# Designing a nanobody against a heavy-metal-associated domain protein

The target is a heavy-metal-associated domain-containing protein from Capnocytophaga leadbetteri. Its site consists mostly of loops, including the end of the chain shown, with some strand and helix residues.

Target sequence: MKTRILLWVVLSFLGLATVNAQQAPNKSKKVTFAVGGNCEQCKARIEKAAYKVKGVKSANWDIKSGNMTLIFDERKCSEADVQKAIAKVGHDAGKERADDEVYNKLHQCCLYERLP

Starting nanobody (VHH): EVQLVESGGGLVQAGGSLRLFCAASGFTFDYRRMAWLRQAPGKRREWVADIKSAGYTNYADSVKDRFTISRDNAKNTVSLQMNSLKPEDTAIYFCARVYNFFTPEELARDDAYVYWGQGTQVTVSS

The predicted pose of the binder on its target:
């Protein structure tokens, strides 16, 4: 007597709730990232640079914490666009590092201690 | 040679106060972010407070409203006033120099710190 074992019990009763929703662009995306800086002059420069990016709705760099709180329209710009704009004026921002020449031209009180 | 030398530690009863001092030498102090860290027996080192060059401060939630960090740039010192001390405040307290870029949420990381001193013991008895 030959018993052949049928091994295939595929339990496919799990609801495959794949969430395939492409998210619509968020018109008021909120993000937080670090920005290097010391003082009120740094705050003014950082926030001015952020507001020059089209689509930025709010930019607040908190001097105490070093946190930028950014609200922006994802249809018009990205977090990286704002970080690059801030770095262009001498302030390391999120994943973006300022050019050494731009940093070194900052006023003496603004020469925050950078990562190596 | 860079030195951070902590002092002012000791034994104090719960509810008491203590003031720690850190004397810094061998670097330009005025534009540096400084911090206090602590390490209790059998626990990892934790951040307590930091102070930026212009006097802006941050505190860990566990010490907020009880501890005050301050600096004296003329004397190259950082101080920690500790009030309403609890037994859980018992630790070795370290003065440290901190890279500017790190936010308070990131100050648990060892690589946020340039260096720290030898520490001073604080013991709070019940």
């Amino acid at each position: 007597m030959k018993t052949r074992i049928l091994l295939w019990v595929v339990l496919s009763f799990l609801g495959l709730a794949t969430v395939n929703a492409q998210q619509a662009p968020n018109k008021s995306k909120k993000v937080t990232f670090a920005v290097g800086g010391n003082c009120e002059q740094c705050k003014a420069r950082i926030e001015k640079a952020a507001y020059k990016v089209k689509g930025v709705k709010s930019a607040n760099w908190d001097i105490k914490s070093g946190n930028m709180t950014l609200i922006f329209d994802e249809r018009k710009c990205s977090e990286a666009d704002v970080q690059k704009a801030i770095a262009k004026v001498g302030h390391d921002a999120g994943k973006e590092r300022a050019d050494d020449e731009v940093y070194n031209k900052l006023h003496q009180c603004c020469l925050y201690e950078r990562l190596p | 040679e860079v030195q951070l030398v902590e002092s002012g530690g000791g034994l104090v009863q719960a509810g008491g106060s203590l003031r720690l001092f850190c004397a810094a030498s061998g670097f330009t102090f005025d534009y540096r972010r400084m911090a206090w860290l602590r390490q209790a027996p059998g626990k990892r080192r934790e951040w307590v407070a930091d102070i930026k060059s212009a006097g802006y401060t941050n505190y860990a939630d566990s010490v907020k409203d009880r501890f005050t960090i301050s600096r004296d740039n003329a004397k190259n010192t950082v101080s920690l006033q500790m009030n309403s001390l609890k037994p859980e405040d018992t630790a070795i307290y370290f003065c440290a120099r901190v890279y500017n870029f790190f936010t308070p949420e990131e100050l648990a990381r060892d690589d946020a710190y340039v260096y720290w001193g030898q520490g001073t013991q604080v013991t709070v008895s019940s």

All structures and outcomes here are computed predictions, not measurements. Numbering is sequential along each chain and follows no antibody scheme. Each step mutates the running best, initially the starting nanobody, and is compared with it.

## Step 1: V to N at position 98

The binder's V98, in CDR3, only grazes target E113. What happens when it becomes polar?

Result: The variant scores far below the start and has no reliable pose. So faint a contact cannot explain this; valine may support the loop's shape.

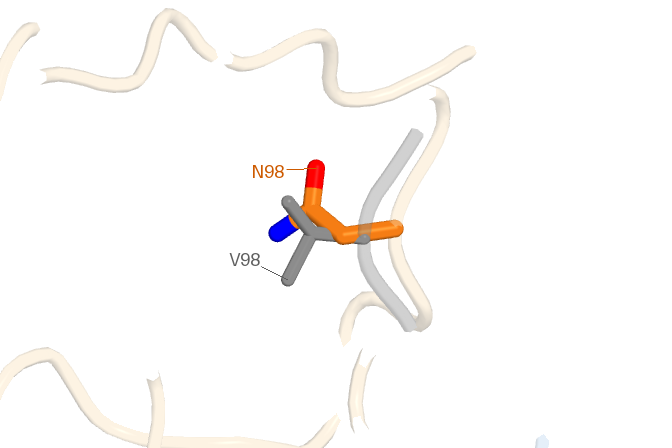
V to N at position 98, old side chain gray and new orange; target residues, blue in close-ups, are too distant to appear here. In every panel, a dashed line is a polar contact in that particular model; only those that persist from model to model count as bonds in the text.

## Step 2: V to N at position 114

The binder's V114, further along CDR3, also just brushes target E113. How does asparagine fare here?

Result: By the model, this design is far less likely to bind, and it cannot be placed with confidence. The contacts offer no explanation, so the valine's role may be structural.

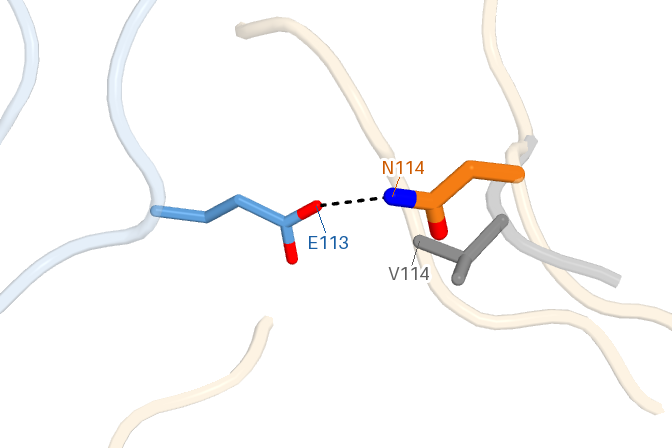
V to N at position 114, with target E113.

## Step 3: F to I at position 101

In CDR3, F101 rests against target A34, V35, D92, A93, G94 and L115. What does a smaller, branched hydrophobic residue do?

Result: The design scores above the start and becomes the running best. I101 meets target A34, V35, D92 and L115, but no longer A93 or G94. Isoleucine may fit this largely nonpolar patch more comfortably than a rigid ring.

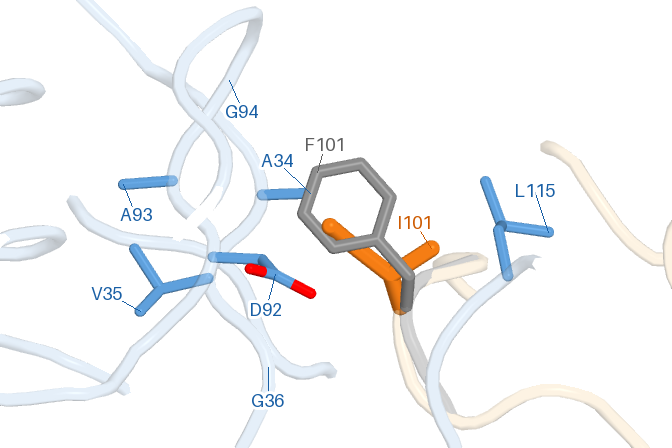
F to I at position 101, with target A34, V35, D92, A93, G94 and L115.

## Step 4: Y to N at position 31

In the running best, Y31 of CDR1 lies against target Q108. What follows from trading its ring for a short amide?

Result: Superior by the score, this mutation is carried forward. N31 hydrogen-bonds to the backbone of target Q108, and binder R32 gains a hydrogen bond to the backbone of target L111. Exposed backbone probably suits a small polar partner.

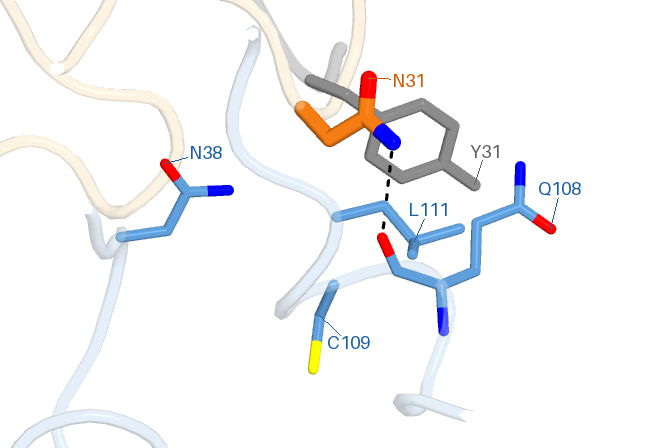
Y to N at position 31, with target N38, Q108, C109 and L111.

## Step 5: N to L at position 100

N100 in CDR3 hydrogen-bonds to target N38 and the G37 backbone, touches G37 and Y112, and pairs backbone to backbone with E113. How does the similarly sized leucine compare?

Result: It scores far below the running best, with no dependable pose. Leucine's side chain cannot form hydrogen bonds, which likely leaves polar groups on the target loop unsatisfied.

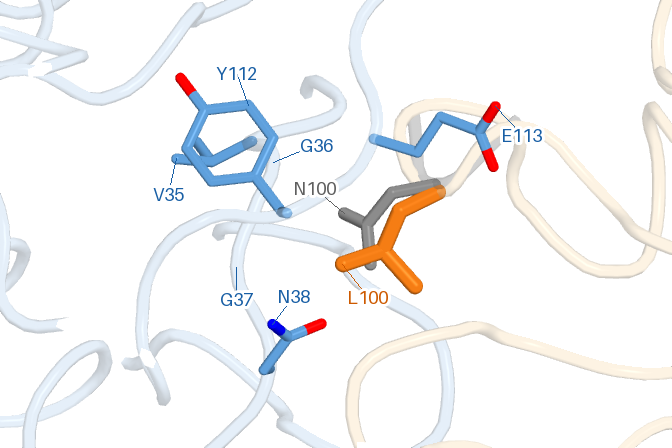
N to L at position 100, with target G37, N38, Y112 and E113.

## Step 6: T to Y at position 103, A to T at position 108, Y to I at position 113

All three sit in CDR3. T103 touches target N67, while binder A108 and Y113 make no lasting target contact. What do these mutations do together?

Result: The design is more likely to bind, by the model, and all three enter the running best. Y103 lies against target A34 and N67, hydrogen-bonding to N67 and the A34 backbone. Binder T108 and I113 still lack steady contacts, and N31 gains a bond to the backbone of target L111. Tyrosine's reach is a plausible cause, but the mutations' effects cannot be separated.

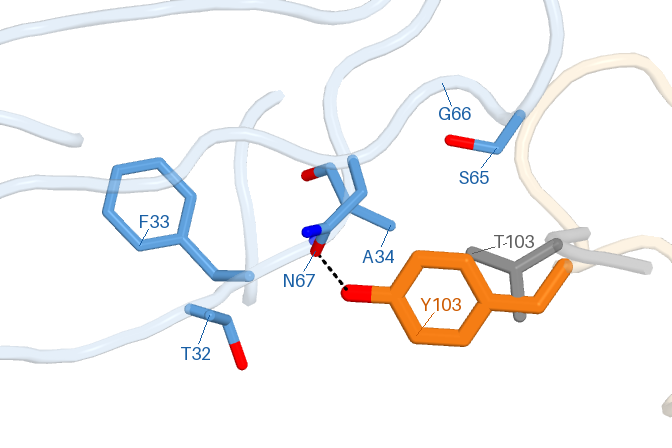
T to Y at position 103, with target A34, S65, G66 and N67.

## Step 7: Y to N at position 99

Y99 in CDR3 lies along the target's tail, from E113 to P116. What does a short polar residue do there?

Result: The variant is inferior by the score and is dropped. N99 merely skims target E113 to L115. Binder N100 gains contact with target E113, but I101 loses target A34 and D92, and N31 loses its bond to target L111. The tail seems to favor a hydrophobic partner.

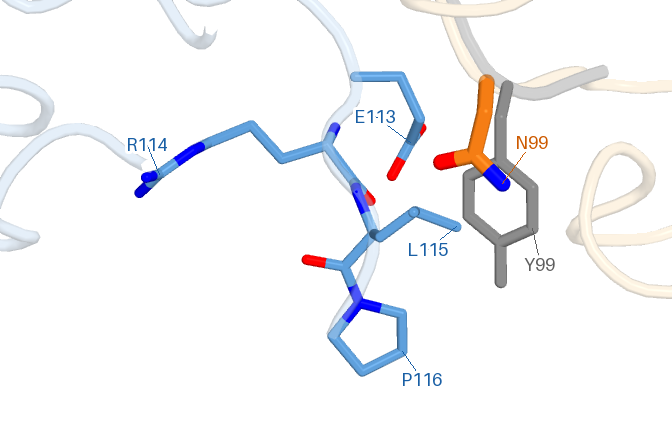
Y to N at position 99, with target E113, R114, L115 and P116.

## Step 8: P to H at position 104

P104 in CDR3 sits against target S65. How does histidine compare?

Result: This design falls far below the running best in score. H104 makes no steady target contact. Proline's constrained backbone may hold this part of the loop in place.

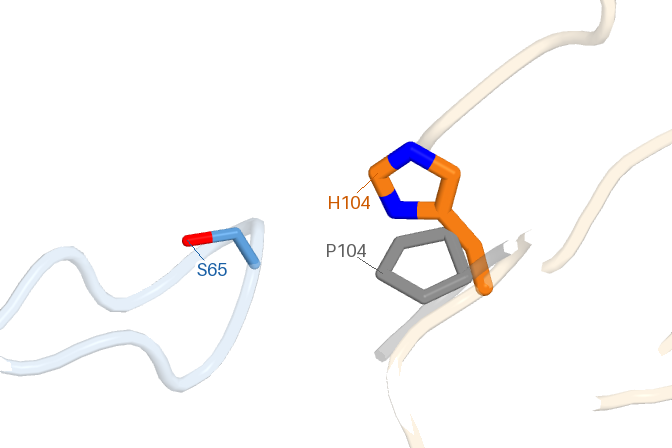
P to H at position 104, with target S65.

## Step 9: V to Y at position 98

Binder V98 still has only a glancing contact with target E113. What happens with a large aromatic residue?

Result: The model rates binding far less likely and finds no convincing pose. Since asparagine fares similarly, the position may need a compact hydrophobic side chain for the nanobody's own structure.

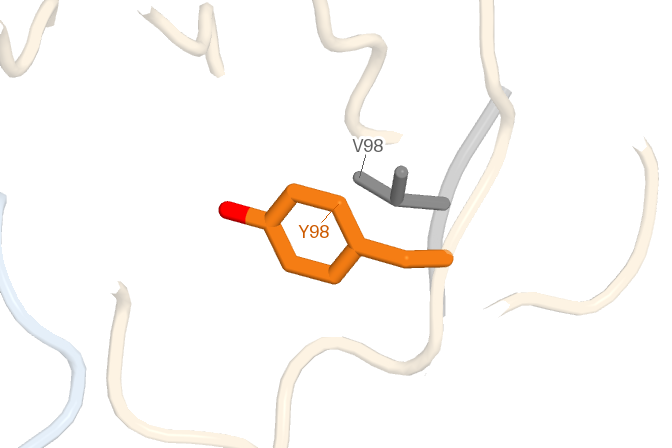
V to Y at position 98, with no target residue near enough to draw.

## Step 10: N to D at position 31, T to V at position 57, N to H at position 100

Binder N31 bonds to the backbone of target L111, and T57 in CDR2 grazes target K64. Binder N100 engages target G36 to N38, Y112 and E113. What comes of changing all three CDRs?

Result: The combination is far inferior by the score. D31 loses the hydrogen bond, and V57 remains marginal. H100 bonds to target N38 and the E113 backbone but loses G36 and G37. The changes at 31 or 100 could each be responsible.

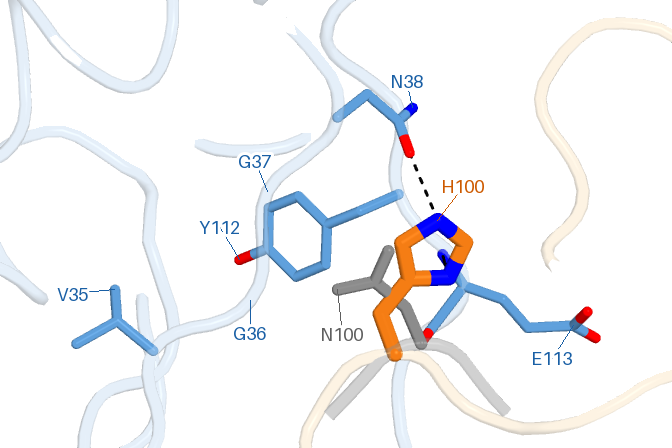
N to H at position 100, with target G36, G37, N38, Y112 and E113.

## Step 11: Y to A at position 56, R to G at position 97, V to K at position 98

Y56 in CDR2 hydrogen-bonds to target E40 and leans on I63 and K64. In CDR3, R97 forms a salt bridge with target E113, which V98 brushes. How does this trio fare?

Result: It scores far below the running best, and no trustworthy pose emerges. Removing the ring, removing the salt bridge and putting a charge at position 98 may all contribute.

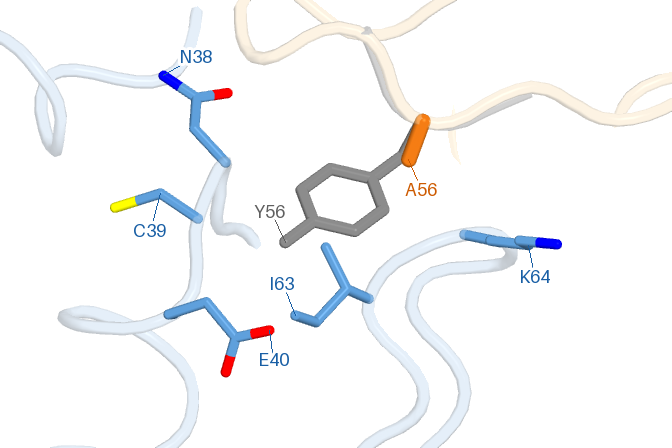
Y to A at position 56, laid onto the earlier design's pose, with target E40, I63 and K64.

## Step 12: N to T at position 100

Binder N100 bridges the target's G36 to N38 loop and its Y112 and E113. What does a shorter polar residue do?

Result: Binding is far less likely, by the model. T100 keeps target Y112 and the E113 backbone but loses the glycine loop. Binder N31 also loses target L111, and I101 loses target D92. Polarity alone appears insufficient without asparagine's geometry.

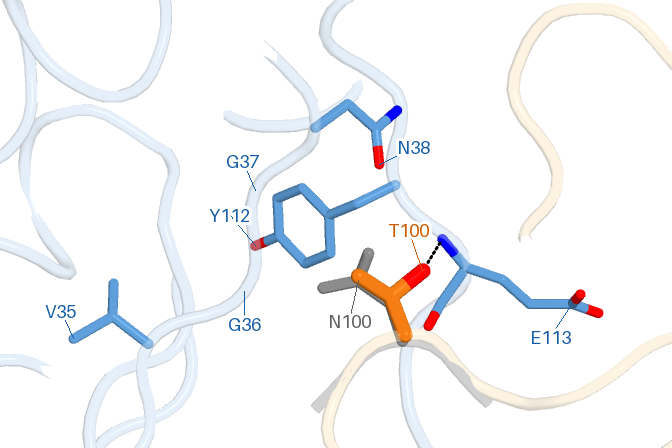
N to T at position 100, with target G36, G37, N38, Y112 and E113.

## Step 13: Y to I at position 99

Binder Y99 covers target E113 through P116. How does an aliphatic side chain compare?

Result: The two designs score about level, and the running best keeps Y99. I99 rests on target E113, R114 and L115, but not P116. Binder I101 gains target G36, while N31 loses its bond to target L111. Taken with step 7, this suggests that hydrophobic bulk matters more than aromaticity.

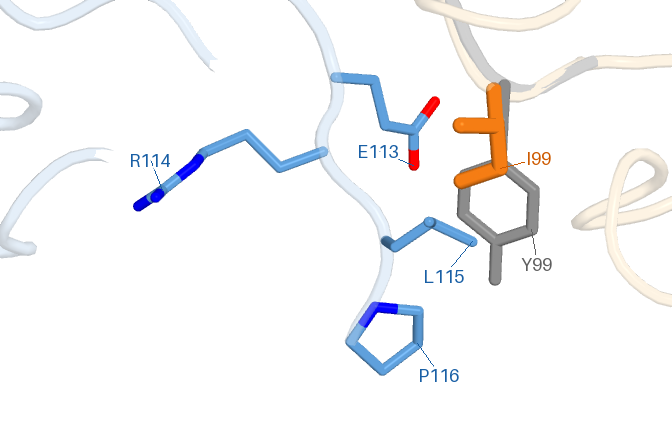
Y to I at position 99, with target E113, R114, L115 and P116.

## Step 14: K to W at position 52, N to H at position 100, Y to L at position 103

K52 in CDR2 hydrogen-bonds to the backbone of target G37 and I63. Binder N100 bonds to target G37, N38 and E113, and Y103 to target A34 and N67. What happens when all three change?

Result: Far inferior by the score, the variant has no reliable placement. Disrupted hydrogen bonding is a likely cause, though no single mutation can be blamed.

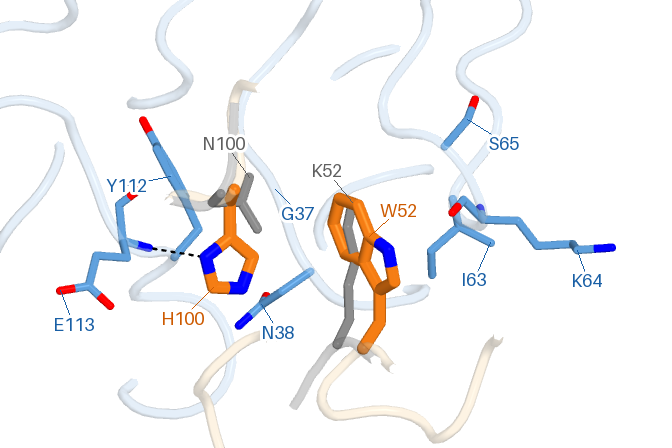
N to H at position 100 and K to W at position 52, with target G37, N38, I63 and E113.

## Step 15: Y to D at position 103

Binder Y103 covers and hydrogen-bonds to target A34 and N67. What does a small acidic residue do on these strands?

Result: The design scores far below the running best. D103 scarcely reaches target S65 and N67. Binder I101 loses target D92, P104 loses target S65, and N31 switches its bond from target L111 to N38. Tyrosine may steady the wider interface, or the charge may be unwelcome.

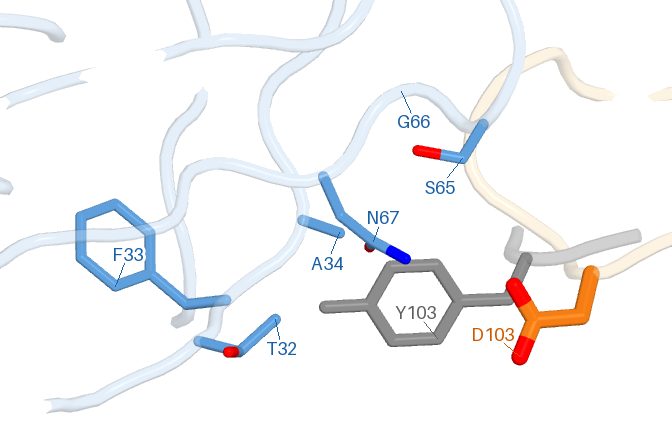
Y to D at position 103, with target A34, S65, G66 and N67.

## Step 16: R to Y at position 32

R32 in CDR1 lies against target E113 and forms a salt bridge with it. How does an uncharged ring compare?

Result: By the model, the variant is far less likely to bind, and its pose is uncertain. The acidic E113 probably needs this positive partner, even with binder R97 present.

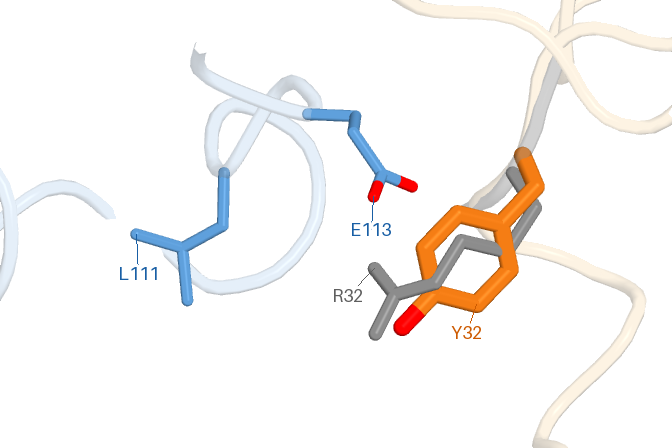
R to Y at position 32, with target L111 and E113.

## Step 17: K to R at position 52, N to Q at position 100, Y to G at position 103

Binder K52 and N100 both bond to the backbone of target G37, while Y103 holds target A34 and N67. What follows from lengthening two side chains and removing the third?

Result: The design is far inferior by the score. R52 leaves target G37 and bonds to the backbone of I63 to S65. Q100 keeps target G37 and Y112 but loses its bonds to N38 and E113, and G103 has no steady contact. Even conservative changes may misalign this network, though losing the tyrosine could also explain the drop.

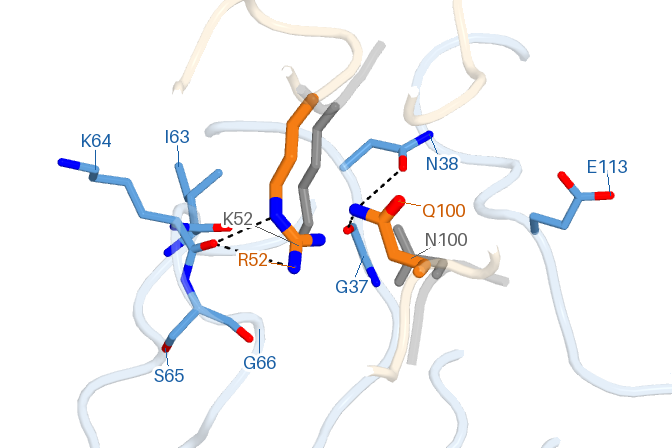
N to Q at position 100 and K to R at position 52, with target G37, N38, I63, K64, S65 and E113.

## The final design

The overall best comes from step 6, with N31, I101, Y103, T108 and I113 as its changed residues. It scores far above the start, and its predicted interface is confident.

Final sequence: EVQLVESGGGLVQAGGSLRLFCAASGFTFDNRRMAWLRQAPGKRREWVADIKSAGYTNYADSVKDRFTISRDNAKNTVSLQMNSLKPEDTAIYFCARVYNIFYPEELTRDDAIVYWGQGTQVTVSS

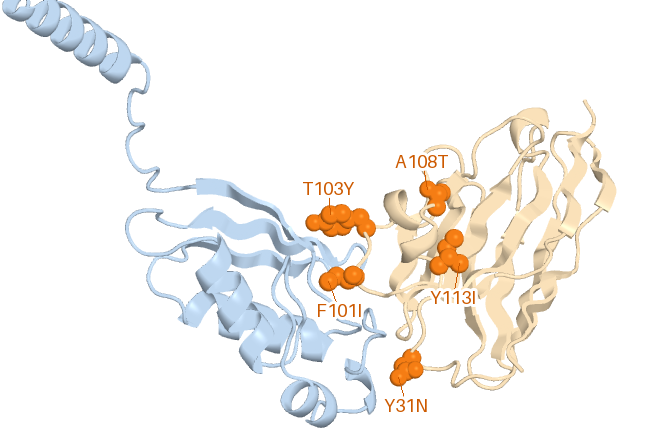
The final complex, target pale blue and binder pale orange, with side chains that differ from the start as orange spheres.

## What this target wants from a binder

The predictions favor an interface centered on binder N100, which links the target's G36 to N38 loop with Y112 and E113. Binder R32 and R97 supply positive charge to target E113. In CDR2, K52 and N58 bond to target backbone, and Y56 rests on target I63 and K64, though none is tested alone.

Around this core, the model prefers a small amide at binder position 31, isoleucine over phenylalanine at 101, and a sizeable hydrophobic residue at 99, which shares target L115 with binder F102. It also favors proline at 104 and probably tyrosine at 103.

The predictions argue against replacing binder N100 or R32, and against asparagine at 99 or aspartate at 103. They also favor keeping binder V98 and V114: a residue that hardly meets the target is not necessarily free to change.